Scientist: The binder covers a largely hydrophobic face of the ubiquitin-like protein NEDD8, made of strands and loops, along with a nearby helical stretch. We start from an 85-residue minibinder.

Target: MLIKVKTLTGKEIEIDIEPTDKVERIKERVEEKEGIPPQQQRLIYSGKQMNDEKTAADYKIQGGSVLHLVLWAVGLGLYQL

Starting binder: SLREALRVLRKARRLFRREGSHRALRDLLEREIEKNPFSDRIRRILNSMLAIVKIFVPAPESEESHRFMLEEIGEYIAIIRRMMQ

Structure prediction before any mutation:
Amino acid sequence: MLIKVKTLTGKEIEIDIEPTDKVERIKERVEEKEGIPPQQQRLIYSGKQMNDEKTAADYKIQGGSVLHLVLWAVGLGLYQL
Amino acid sequence: SLREALRVLRKARRLFRREGSHRALRDLLEREIEKNPFSDRIRRILNSMLAIVKIFVPAPESEESHRFMLEEIGEYIAIIRRMMQ
């Protein structure tokens, strides 16, 4: 299913995932497209920070869902996309 | 100034601890950013905090989202304090 990952600057990344995919795999897909290491990523969906160990299905993510990407501050928030 | 930014963030943290409202937090940050003559760098930092707050505004208030937001405000306070050294 296709989902969108949206940065704080409004950039949208479209990725293809399965309901059984773990959040850590979703972060790997973001890394493939943006070059951001998964350990620098925080993904938020429906007001919840997503745990790497859980799956897309655990968060009830569907096709067309929008995830929010927030980076861990490396200093002054300059990595916010 | 950095001291003004720190004051705004501490005020934001106090408001959020008291009210637990992302909407109130957004409104405070928008007002303070607009009325204070911050440098471009400081304004960009505060706007990045505001953008994170806006993610949570349409979602139900929850203990988990409040814990996340308090940690985030704390991180921004630490950043500003480090810049003041």

How do they meet?

Colleague: The binder's third helix lies against the target's Leu8, Ile44, Gly47, His68 and Val70. Its fourth helix reaches Arg42, Ile44, Lys48, Gln49 and Gly75. All structures and outcomes here are computed predictions for that interface, not measurements.

Scientist: What does the first round's mutation, A59Y, do?

Colleague: Predicted affinity rises. Ala59, in a binder loop, only grazes the target's Ser46 and Gly47, whereas tyrosine rests against both. Glycine leaves its backbone exposed, which may suit a flat ring. This becomes the running best.

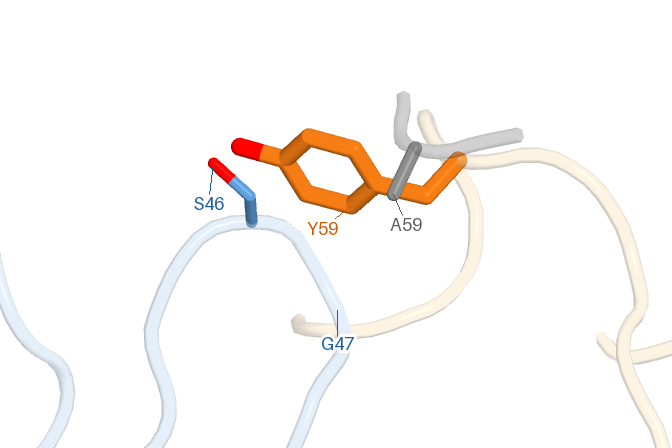
A59Y beside the target's Ser46 and Gly47, with the old side chain gray, the new one orange and target residues blue. Only one of the repeated predictions is pictured each time, with dashes for its possible hydrogen bonds; the discussion ignores those that don't recur across predictions.

Scientist: What about adding A51K and I79W?

Colleague: The modelled interface improves, and both carry forward. On the third helix, Lys51 keeps alanine's contact with the target's Leu8 and adds a hydrogen bond to its backbone. On the fourth, Trp79 trades isoleucine's contact with the target's Tyr79 for Ala73, Leu76 and Leu81, plausible partners for a large hydrophobic ring. Either mutation, or both, could account for the gain.

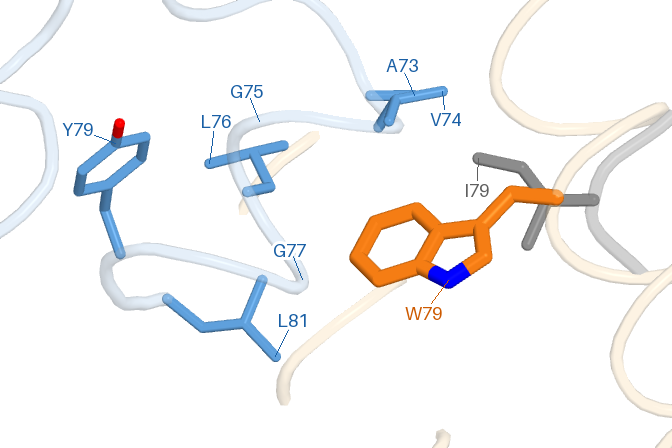
I79W with the target's Ala73, Leu76, Tyr79 and Leu81.

Scientist: And E64N, on the fourth helix?

Colleague: It outperforms the running best in silico and replaces it. Glu64 by now only brushes the target's Lys48 and Gln49. Asparagine lies against Lys48 and hydrogen-bonds to the Gln49 backbone, while the binder's Phe68 gains contact with Val70. A short amide seems to fit better than a longer acid, even beside a lysine.

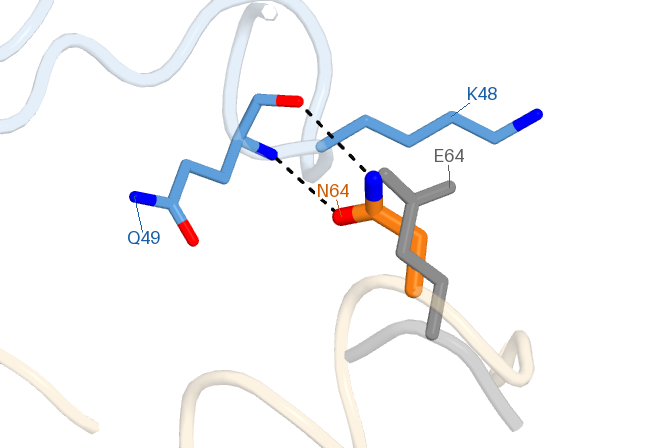
E64N beside the target's Lys48 and Gln49.

Scientist: How does Y59L fare?

Colleague: Predicted affinity falls sharply, so Tyr59 stays. Its contacts with the target's Ser46 and Gly47 give way to a complex that cannot be placed reliably. Leucine may be a poor substitute for a flat ring, but the starting design docks with alanine here, so lost contact alone doesn't explain the size of the drop.

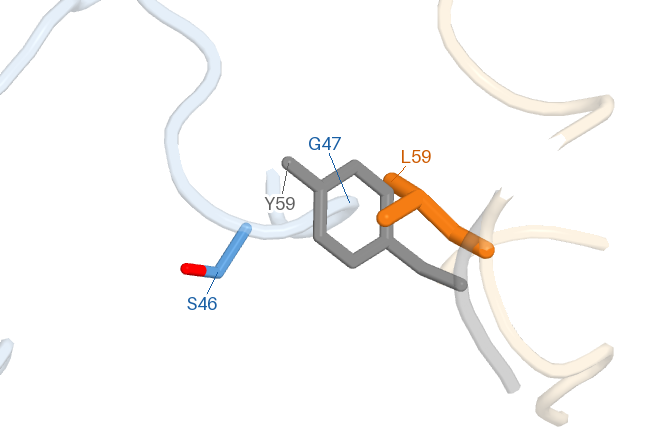
Y59L near the target's Ser46 and Gly47.

Scientist: What happens with Y59G and F68T together?

Colleague: The modelled interface deteriorates badly, with no dependable binding arrangement, and neither is kept. The pair removes the binder's loop ring and Phe68, which spans the target's Arg42, Ile44, Gln49 and Val70 from the fourth helix. Both replacements presumably cover much less surface, though their effects can't be separated.

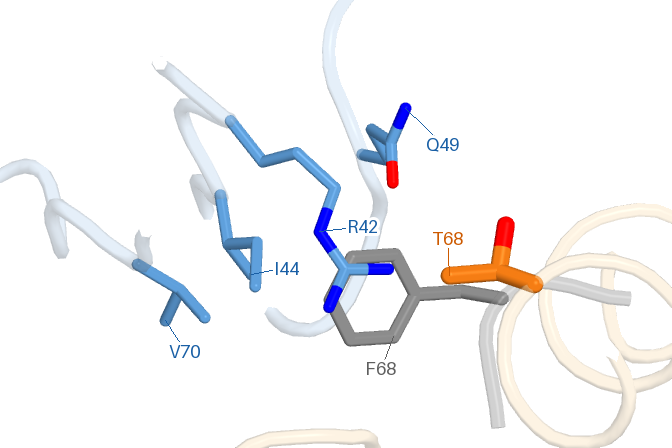
F68T with the target's Arg42, Ile44, Gln49 and Val70.

Scientist: The next round pairs F68L with E71D.

Colleague: That underperforms by a wide margin in silico and is set aside. Leu68 retains the target's Ile44 and Gln49 but loses Arg42 and Val70. Further along the helix, Glu71 skims the target's Trp72, and aspartate skims both Trp72 and Arg42. Leucine's smaller reach is a plausible cause, but aspartate may contribute.

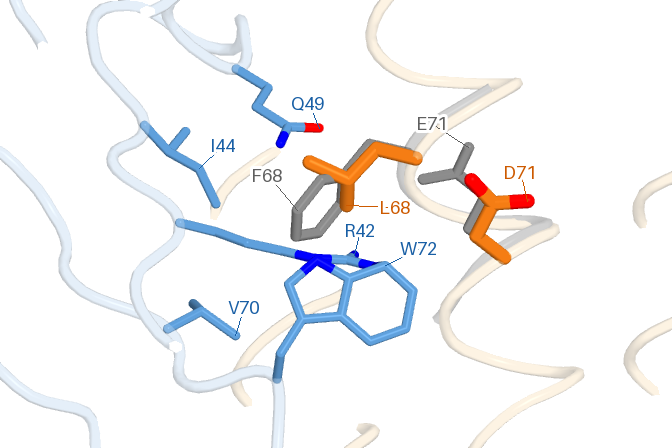
F68L and E71D with the target's Arg42, Ile44, Gln49, Val70 and Trp72.

Scientist: And Y59A with F68V?

Colleague: Predicted affinity falls steeply, leaving the running best unchanged. No reliable complex emerges. Alanine gives up tyrosine's earlier gain on the target's Ser46 and Gly47, and valine is probably too short to stretch from Arg42 to Val70 as phenylalanine does.

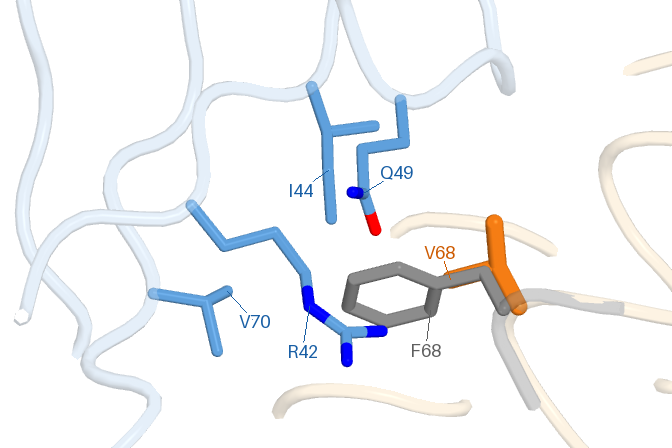
F68V among the target's Arg42, Ile44, Gln49 and Val70.

Scientist: What does N64G do?

Colleague: The modelled interface deteriorates greatly, so Asn64 remains. Glycine makes no lasting target contact, giving up both the fit against Lys48 and the hydrogen bond to Gln49. Its flexibility could also loosen the binder's helix.

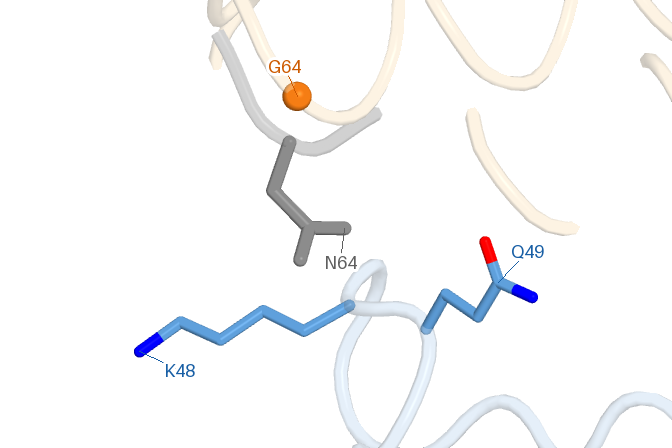
N64G next to the target's Lys48 and Gln49.

Scientist: How about F68K with E71D?

Colleague: The pair heavily underperforms in silico and is discarded. The docking becomes uncertain, so there are no new contacts to read. Lysine would bring a positive charge near the target's Arg42 and hydrophobic Ile44, a likely mismatch, although shortening the binder's Glu71 beside Trp72 may also matter.

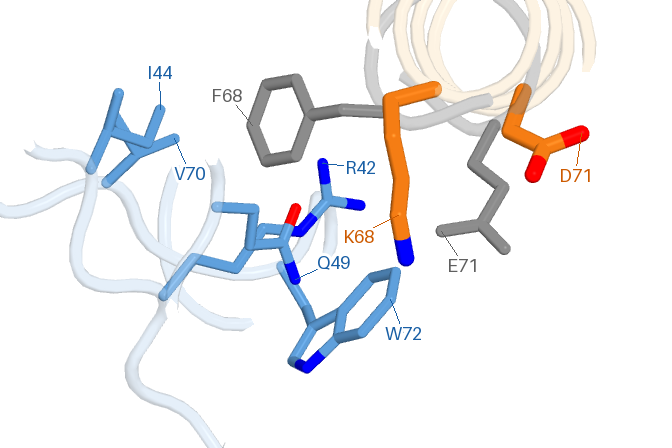
F68K and E71D with the target's Arg42, Ile44, Gln49, Val70 and Trp72.

Scientist: On the third helix, what do I52T and F56M give?

Colleague: Predicted affinity falls, and neither carries forward. Ile52 touches the target's Leu8 and Val70, threonine only Val70. Phe56 covers Ile44 and Gly47, methionine only Gly47. Each loses a hydrophobic partner, which a new contact between the binder's Tyr76 and the target's Leu76 apparently doesn't offset.

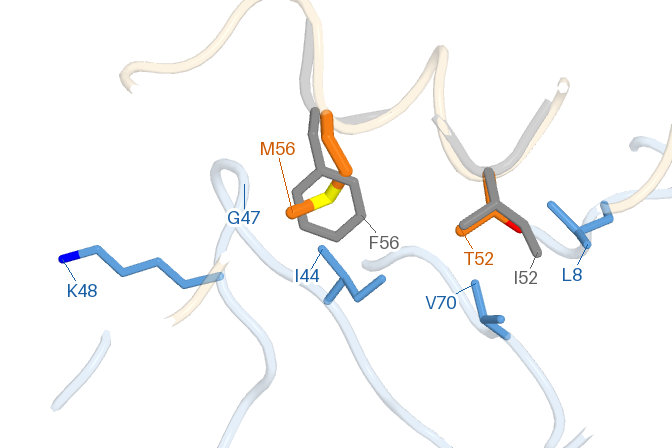
I52T and F56M with the target's Leu8, Ile44, Gly47 and Val70.

Scientist: What about F56S combined with Y59F?

Colleague: The modelled interface deteriorates severely, with no trustworthy placement, and both are dropped. Small, polar serine is unlikely to cover the target's Ile44 as Phe56 does. Phenylalanine at 59 could still offer a ring to Ser46 and Gly47, so this pairing can't tell us whether tyrosine's hydroxyl matters.

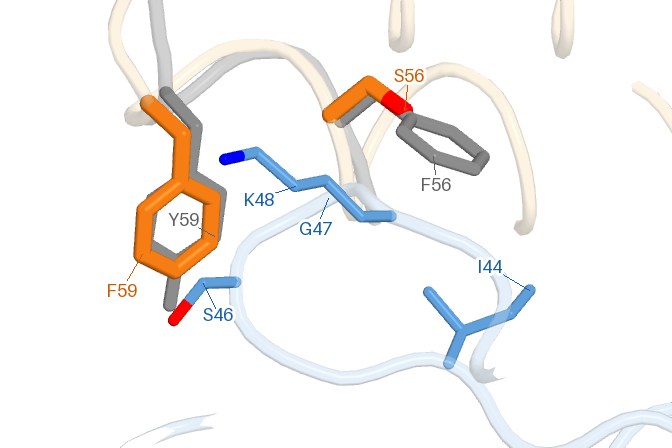
F56S and Y59F near the target's Ile44, Ser46, Gly47 and Lys48.

Scientist: And F56L alone?

Colleague: It underperforms in silico, so Phe56 stays. Like methionine, leucine keeps the target's Gly47 but loses Ile44. With just one mutation, we can infer more directly that hydrophobicity is not enough, and that the ring's shape helps it span both.

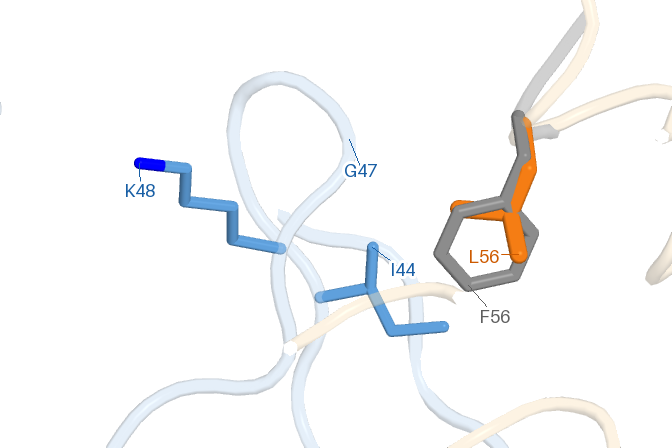
F56L beside the target's Ile44, Gly47 and Lys48.

Scientist: What follows from F56I with Y59D?

Colleague: Predicted affinity falls a long way, and the running best stands. The binder has no well-defined position. Both rings around the target's Gly47 are gone: isoleucine may miss Ile44, and aspartate puts a small, charged group where tyrosine met Ser46. Their shares of the loss are unknown.

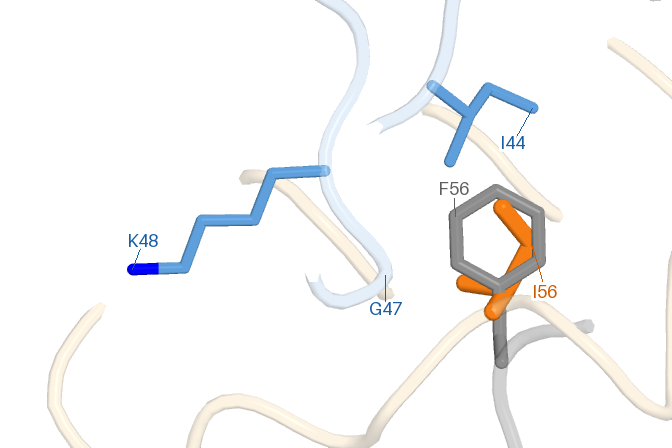
F56I with the target's Ile44, Gly47 and Lys48.

Scientist: How does F68W compare?

Colleague: It underperforms markedly in silico and isn't kept. Tryptophan preserves all of phenylalanine's partners and adds a hydrogen bond to the target's Gln49. The binder's Tyr76 and Trp79 also gain the target's Ala73 and Gly77, respectively, while Asn64 loses Lys48. The larger ring may shift the helix, but these contacts don't readily explain so large a loss.

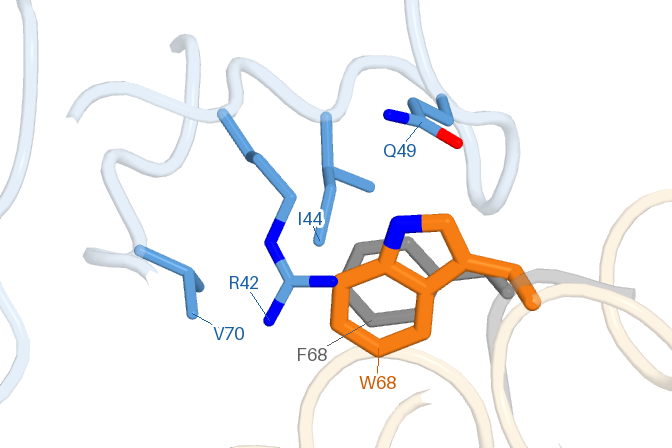
F68W against the target's Arg42, Ile44, Gln49 and Val70.

Scientist: What about I55D with Y59A?

Colleague: The modelled interface deteriorates drastically, and neither is retained. No convincing complex forms. Ile55, on the third helix, rests on the target's His68, and aspartate would place a charge beside a largely hydrophobic patch. Alanine also removes the ring on Ser46 and Gly47, so the cause may be shared.

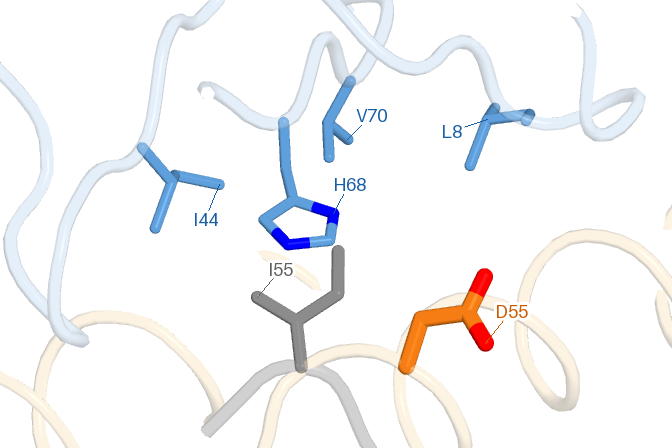
I55D near the target's Leu8, Ile44, His68 and Val70.

Scientist: And I55W?

Colleague: Predicted affinity falls, so Ile55 remains. Tryptophan keeps the target's His68 and adds Leu8 and Val70, while the binder's Arg82 meets the target's Leu76. The extra contacts don't explain the decline, though the bulk might disturb the neighbouring fit.

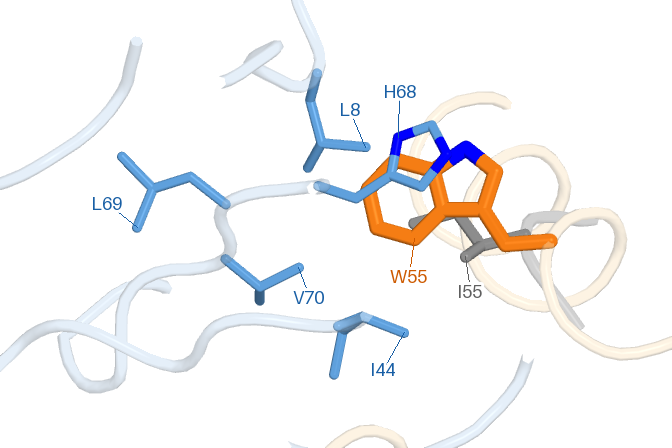
I55W among the target's Leu8, Ile44, His68 and Val70.

Scientist: Which design comes out best overall?

Colleague: The one from round three, carrying A51K, A59Y, E64N and I79W. It far outperforms the start in silico, and its interface is predicted with confidence.

Final binder: SLREALRVLRKARRLFRREGSHRALRDLLEREIEKNPFSDRIRRILNSMLKIVKIFVPYPESENSHRFMLEEIGEYIAWIRRMMQ

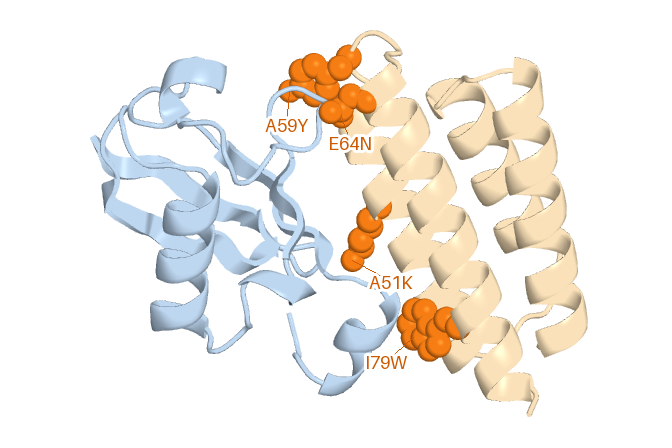
The whole final complex, with the target pale blue, the binder pale orange and side chains that differ from the start as orange spheres.

Scientist: So what does this target want from a binder?

Colleague: The predictions favor aromatic rings of the right size: the binder's Phe56 across the target's Ile44 and Gly47, Tyr59 on Ser46 and Gly47, and Phe68 over Arg42, Ile44, Gln49 and Val70. Beside them, they favor medium-sized hydrophobic side chains, with Ile52 on the target's Leu8 and Val70, and Ile55 on His68.

Among polar contacts, they favor the short amide of the binder's Asn64 at the target's Gln49 backbone. The binder's Lys51 bonds to the Leu8 backbone, but its benefit can't be separated from that of Trp79, whose contacts are not prominent in the final model. The binder's Glu72 forms a salt bridge with the target's Arg42 and Glu75 rests on Trp72, though neither is varied.

The predictions argue against replacing the three rings with smaller or charged side chains, although much of that evidence comes from paired mutations. They also disfavor glycine at 64 and tryptophan at 55 or 68, where making more contacts does not yield a better modelled fit.